# Nanobody design against an ArnR1-like winged helix-turn-helix protein

The target was an ArnR1-like winged helix-turn-helix domain-containing protein from Capnocytophaga, possibly a single domain of it. Its site spanned helices, loops and strands, mixing hydrophobic and charged side chains.

Target sequence: MLLEEKIYLLQLIRDVNKGEEVSIPSIDRRIIRKYPEIIYQGKLKMYLSDLEEEGYLAFVDAITLQLTQKGKDCLTLYKPQQE

Starting nanobody: QVQLVESGGGLVQAGGSLRLSCAASGSISGIYLMGWYRQAPGKERELVAAIIDDGSTYYADSVKGRFTISRDNAKNTVYLQMNSLKPEDTAVYYCNFFTYAYYNIRAPDDVYWGKGTPVTVSS

Predicted structure:
């Protein structure tokens, strides 16, 4: 998983319901529009599992995500190159 | 064990058309995504087209405007209409299906693959 894909997924989850109880079906079409291969090549489950293992998100149930404090802090510290 | 079976491949002249079909040999519950891939000799398999449950589609740039994916949910069948075929479309074409278990982090992947149907486009 590229850093840009990781940051995008975390930002997307944060933007839906402030990263609380975000269902995977509620975000998949936005993922398709930005990184269609994540969905169509079956990579999403592996990527989300990796982010959970690294502590950036947690599953509240089998299809529902929550952004952890570590995930929120990761986004706060992320500084895309701007000048 | 449920298998996906592709049909409709064959030999066609450049500029011609083919219609591929892919159906399950048994019952599959809750299919979210149906896709078509192709693999030419000596090349990696590439995604050609895909369609999800709401009818939204994706096409590789190399086939946009020439290929059309569609699905029949009652028959659990996906189709690929291939028009204006070119020699570079020559490949083995594979279908796949993903069920809604794809969203479930704790379930095994419920993905099904076909065995492939060869397509040859002669110049």
């Amino acid at each position: 998983m590229l850093l840009e894909e990781k940051i995008y997924l975390l930002q997307l989850i944060r933007d839906v319901n402030k990263g609380e109880e975000v269902s995977i079906p509620s975000i998949d079409r936005r993922i398709i529009r930005k990184y269609p291969e994540i969905i169509y090549q079956g990579k999403l489950k592996m990527y989300l599992s990796d982010l959970e293992e690294e502590g950036y998100l947690a599953f509240v149930d089998a299809i529902t995500l929550q952004l952890t404090q570590k995930g929120k802090d990761c986004l706060t510290l992320y500084k895309p190159q701007q000048e | 064990q449920v298998q996906l079976v592709e049909s409709g491949g064959g030999l066609v002249q450049a500029g011609g058309s083919l219609r591929l079909s892919c159906a399950a040999s048994g019952s599959i519950s809750g299919i979210y995504l149906m896709g078509w891939y192709r693999q030419a000799p000596g090349k990696e398999r590439e995604l050609v087209a895909a369609i999800i449950d709401d009818g939204s589609t994706y096409y590789a740039d190399s086939v946009k405007g020439r290929f059309t994916i569609s699905r029949d949910n009652a028959k659990n069948t996906v189709y690929l209409q291939m028009n204006s075929l070119k020699p570079e479309d020559t490949a083995v074409y594979y279908c796949n299906f993903f069920t809604y278990a794809y969203y479930n982090i704790r379930a095994p992947d419920d993905v099904y693959w076909g065995k492939g149907t060869p397509v040859t486009v002669s110049s």

Both chains were numbered sequentially, without an antibody numbering scheme. All structures and binding effects came from computational prediction, not measurement. Each trial modified the running best, initially the starting nanobody, and was compared with it.

## 1. A50N/I105V/A107Y

A50N in CDR2 with I105V/A107Y in CDR3 gave a predicted loss. Binder A50 had rested against target Y40, I105 against target K45, F59 and A62, and the A107 backbone had hydrogen-bonded to K45. The variant could not be placed reliably, so added polarity, a shortened hydrophobe and a bulky ring all remained possible causes.

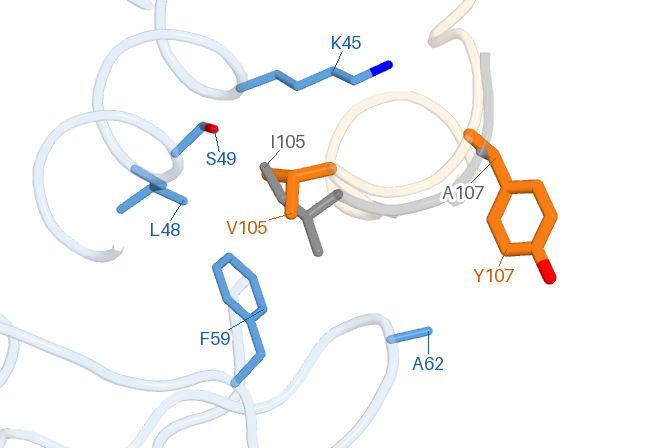
I105V/A107Y near target K45, F59 and A62, with old side chains gray, new ones orange and target residues blue. Here and below, any dashes link polar atoms that lie close in one sampled model; only those that persist from model to model count as bonds in the text.

## 2. L33F/Y102W

With L33F in CDR1 and Y102W in CDR3, predicted affinity was lower. Binder L33 had touched target I39 and Y40, while Y102 lay against target G42 and L44, hydrogen-bonding to the L44 backbone. Either larger side chain may have fitted poorly, but the new pose was too uncertain to tell.

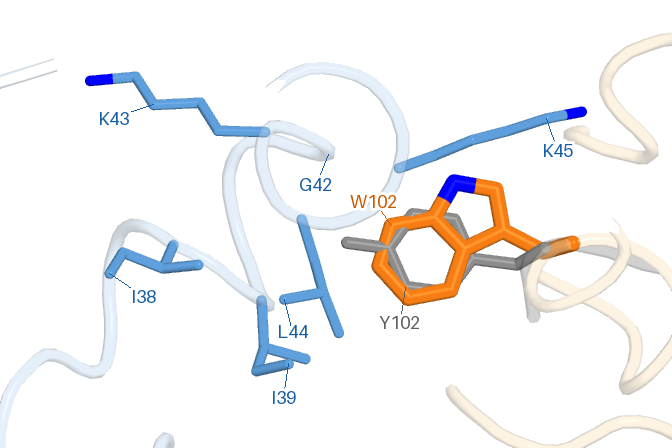
Y102W near target I39, G42 and L44.

## 3. R106G

R106G, in CDR3, was expected to hurt. The arginine had formed a salt bridge with target E52. Glycine cannot supply that charge and also loosens the backbone, either of which might explain the lack of a dependable pose.

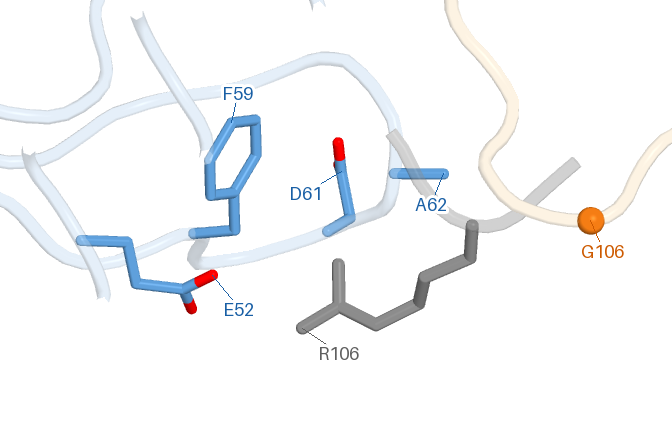
R106G, overlaid on the earlier pose, near target E52 and F59.

## 4. D53H

The CDR2 replacement D53H lowered predicted affinity. The aspartate had paired with target R29, and a larger, mostly neutral histidine was probably a poorer partner for arginine. The variant's placement was unresolved.

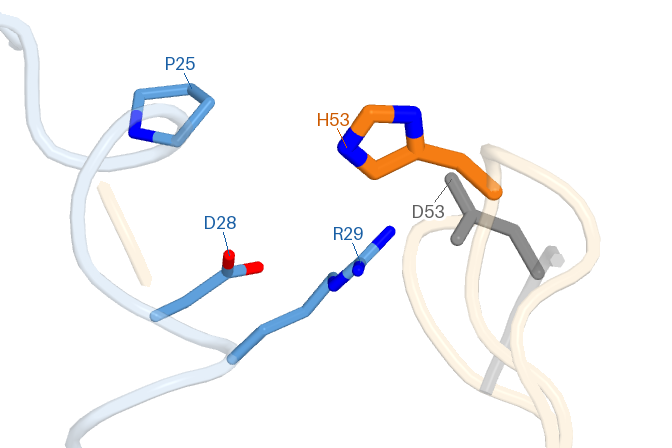
D53H near target P25, D28 and R29.

## 5. Y32R/Y102K/Y103L

Y32R in CDR1 plus Y102K/Y103L in CDR3 was a predicted loss. Binder Y32 and Y103 had hydrogen-bonded to target D28, with Y103 also covering target I24 and P25, and Y102 lying along target G42 and L44. No clear pose emerged, perhaps because flexible side chains substituted poorly for flat rings.

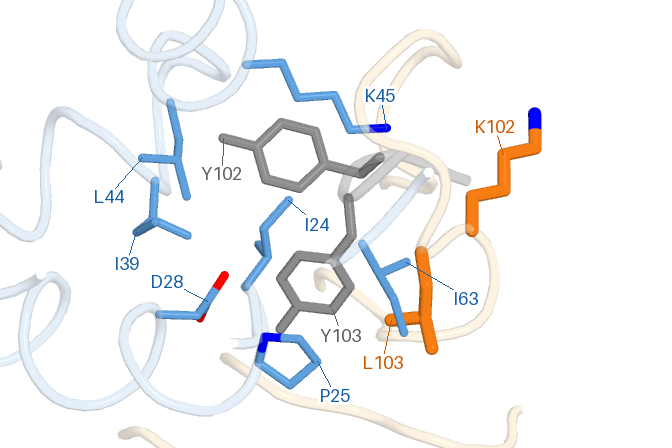
Y102K/Y103L near target I24, P25, D28 and L44.

## 6. F98Q/N104L

F98Q/N104L, both in CDR3, raised predicted affinity and became the running best. Binder F98 had touched target G42, whereas Q98 made no persistent contact. L104 kept the backbone hydrogen bond to target K45 but not the asparagine's packing against target A62.

Nearby, the binder's A101 backbone gained a hydrogen bond to target K45, and Y102 gained packing and a hydrogen bond with target I39. Binder L33 lost its contact with I39, and I105 its contact with K45. The benefit may have come from the loop resettling, though neither replacement was tested alone.

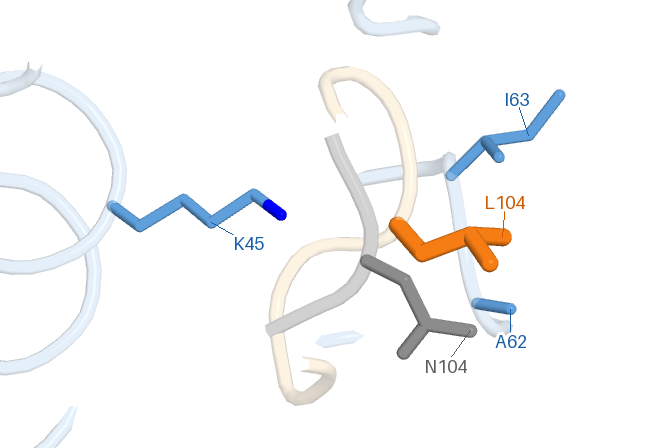
N104L near target K45, A62 and I63.

## 7. Y100G

After Y100G in CDR3, predicted affinity was much lower. The tyrosine had no lasting target contact and the variant had no trustworthy pose, so contacts did not explain the result.

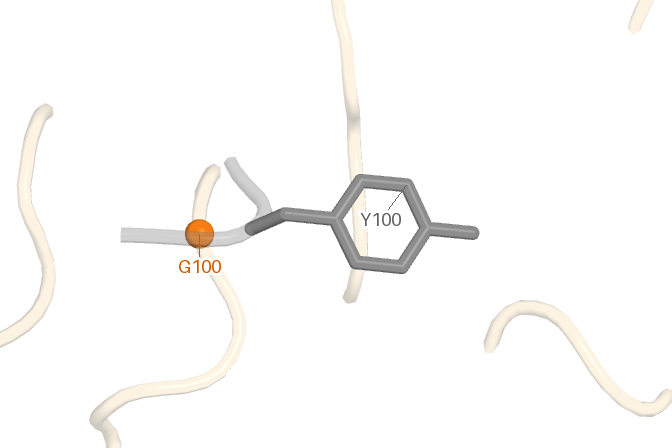
Y100G overlaid on the earlier pose, with no target residue close enough to draw.

## 8. Y103K

Y103K, in CDR3, brought a large predicted loss. The tyrosine had covered target I24, P25 and D28 and hydrogen-bonded to D28 and R29. Lysine could in principle pair with D28, but lacks a ring and might be repelled by R29. The modelled placement was too doubtful to check this.

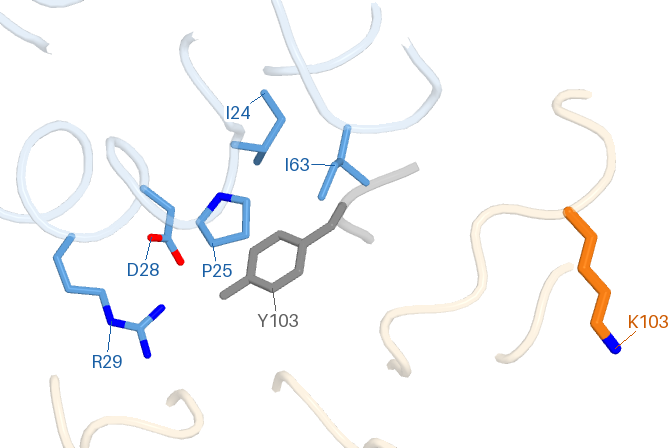
Y103K, overlaid on the earlier pose, near target I24, P25, D28 and R29.

## 9. P108E

P108E in CDR3 was expected to hurt badly. The proline had only grazed target K45, and the variant did not settle into a convincing pose despite the complementary charge. Proline's restricted backbone may have helped shape the loop.

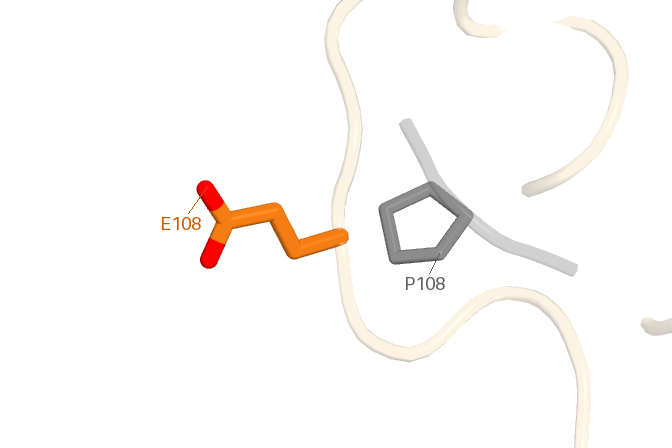
P108E, with no target residue close enough to draw.

## 10. Y32R/I52V

Combining Y32R in CDR1 with I52V in CDR2 sharply lowered predicted affinity. Binder Y32 had hydrogen-bonded to target D28, and I52 had nestled against target R29, I32 and Y40. Arginine might have been repelled by R29, or valine might have left a gap; the uncertain pose could not distinguish these.

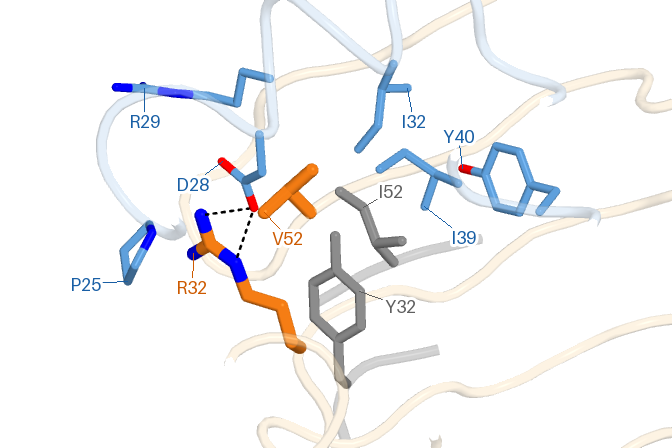
Y32R/I52V near target D28, R29, I32 and Y40.

## 11. P108I

Predicted affinity was far lower with the CDR3 replacement P108I. The proline's light touch on target K45 offered little explanation, and the variant could not be positioned reliably. Hydrophobic isoleucine fared like charged glutamate, again suggesting a role for proline's geometry.

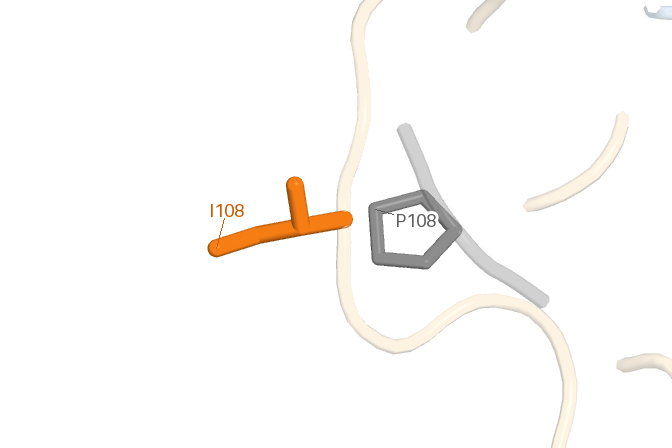
P108I, with no target residue near enough to show.

## 12. Y32E/Y103M

Y32E in CDR1 with Y103M in CDR3 produced a large predicted loss. Both tyrosines had hydrogen-bonded to target D28. Glutamate could repel that aspartate, while methionine lacks both the hydroxyl and the ring that had covered target I24 and P25. No credible pose was available to separate these effects.

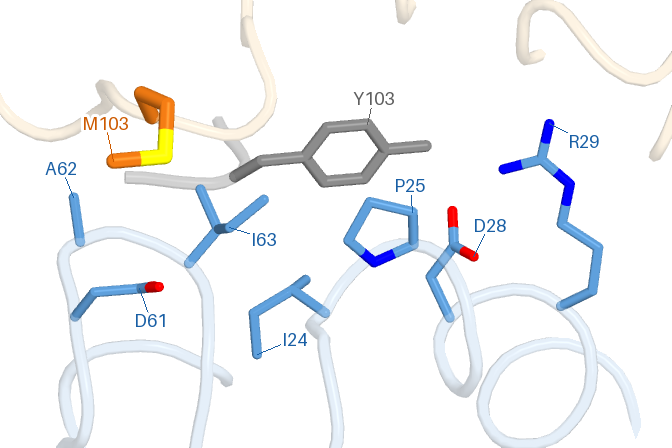
Y103M, overlaid on the earlier pose, near target I24, P25 and D28.

## 13. L104S/P108D

The CDR3 pair L104S/P108D was expected to hurt greatly. Binder L104 had bonded to target K45 through its backbone, which serine could also do, and P108 had only brushed K45. The pose was indeterminate. Losing the proline might have been enough, although serine could not be excluded.

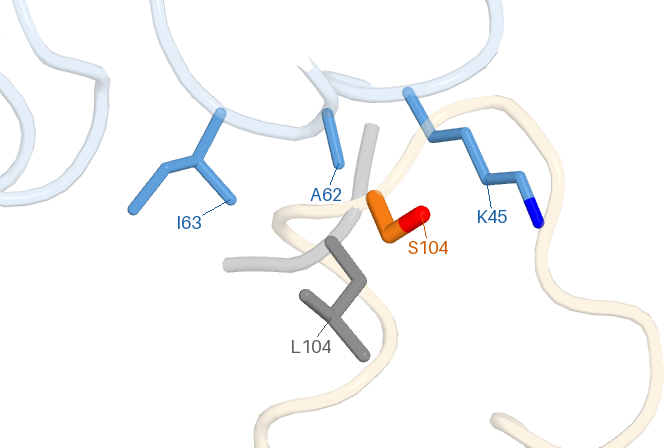
L104S near target K45, A62 and I63.

## 14. A50F/T57P/Y100G

A50F/T57P in CDR2 with Y100G in CDR3 gave a predicted gain and was carried forward. Binder A50 had reached only target Y40, but F50 extended to target I32 and P36 as well, plausibly filling out a hydrophobic patch. T57 had skimmed Y40; neither P57 nor G100 held a contact.

Binder Y37 gained packing and a hydrogen bond with target Y40, and Y58 reached target I32. Meanwhile binder I52 and S56 lost contacts with Y40, and D53 lost its salt bridge to target R29. F50 was not tested alone, so its share was unknown. Y100G had been a large predicted loss by itself, so its partners either outweighed or changed its effect.

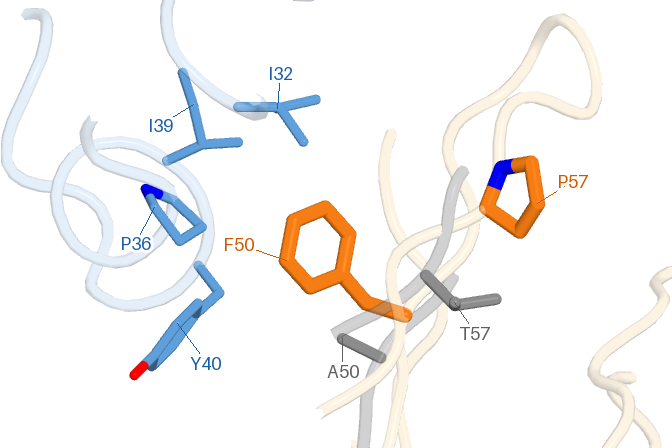
A50F/T57P near target I32, P36, I39 and Y40.

## 15. F50I/S56M/R106Y

With F50I/S56M in CDR2 and R106Y in CDR3, predicted affinity dropped steeply. Binder F50 had spanned target I32, P36 and Y40, S56 had lightly met target R29, and R106 had paired with target E52 while leaning on F59. Losing the phenylalanine ring or the arginine's charge were plausible causes, but the variant's pose was unreliable.

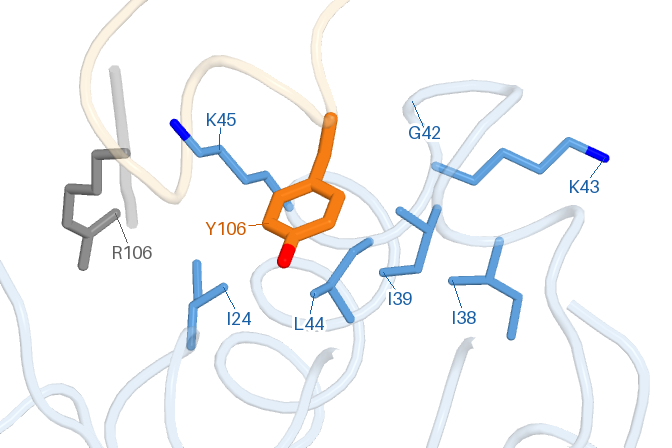
R106Y, overlaid on the earlier pose, with target I39, G42, L44 and K45.

## 16. V111T

V111T, late in CDR3, was expected to help and became the running best. Neither valine nor the similarly shaped, more polar threonine stayed in contact with the target. Binder Y32 newly touched target I39, but the contacts did not show why, and the effect was presumably indirect.

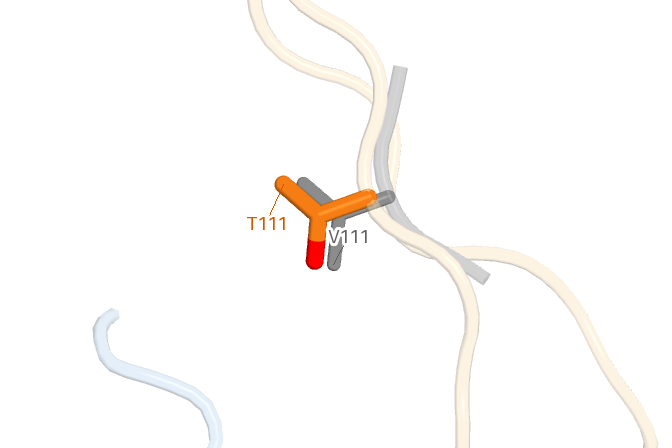
V111T, with no target residue close enough to draw.

## 17. Y58N/Y102F/Y103W

Y58N in CDR2 with Y102F/Y103W in CDR3 was a predicted loss. Binder Y58 had covered target I32 and P36, while the smaller N58 only grazed I32. F102 kept the tyrosine's contact with target P25 and backbone bond to target K45, but no longer reached target I24. Y103 had by now rested on target P25 and I63, whereas W103 merely brushed K45, A62 and I63. Reduced packing overall probably outweighed a new contact between binder I52 and target R29.

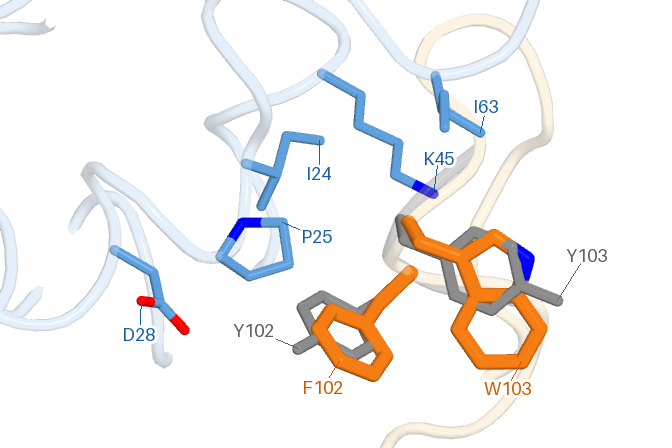
Y102F/Y103W near target I24, P25, K45 and I63.

## Final design and target preferences

The overall best came from trial 16 and carried A50F/T57P/F98Q/Y100G/N104L/V111T. Its predicted affinity was much higher than the starting nanobody's, with moderate confidence in the modelled interface.

Final nanobody: QVQLVESGGGLVQAGGSLRLSCAASGSISGIYLMGWYRQAPGKERELVAFIIDDGSPYYADSVKGRFTISRDNAKNTVYLQMNSLKPEDTAVYYCNFQTGAYYLIRAPDDTYWGKGTPVTVSS

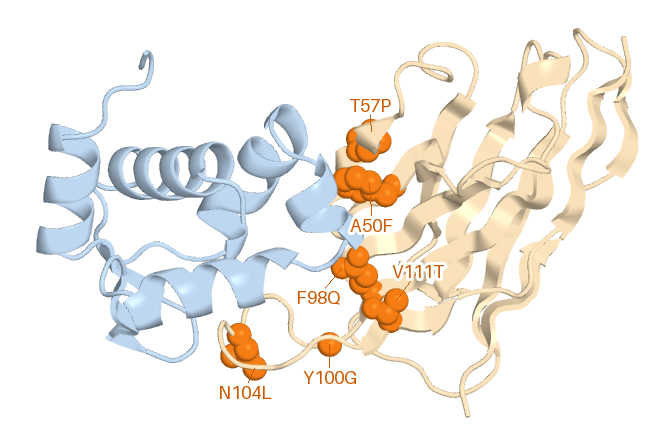
The final complex, with the target pale blue, the binder pale orange and side chains differing from the start as orange spheres.

The predictions favored hydrophobic and aromatic cover over target I32, P36 and Y40, supplied by binder L33, Y37, L47, F50, I52 and Y58. They also favored tyrosines at binder positions 32, 102 and 103, facing target D28, I24, P25 and I63, although only Y103 was replaced alone.

In CDR3, the backbones of binder A101, Y102, L104 and A107 hydrogen-bonded to target K45, while hydrophobic I105 lay against target F59 and A62 through L65. Complementary charges completed the modelled interface: binder R106 with target E52, D109 with K45, and D54 with R29.

The predictions argued against replacing those tyrosines with flexible or charged side chains, removing the charge at binder position 106, or giving up P108, which appeared to matter despite having almost no contact with the target.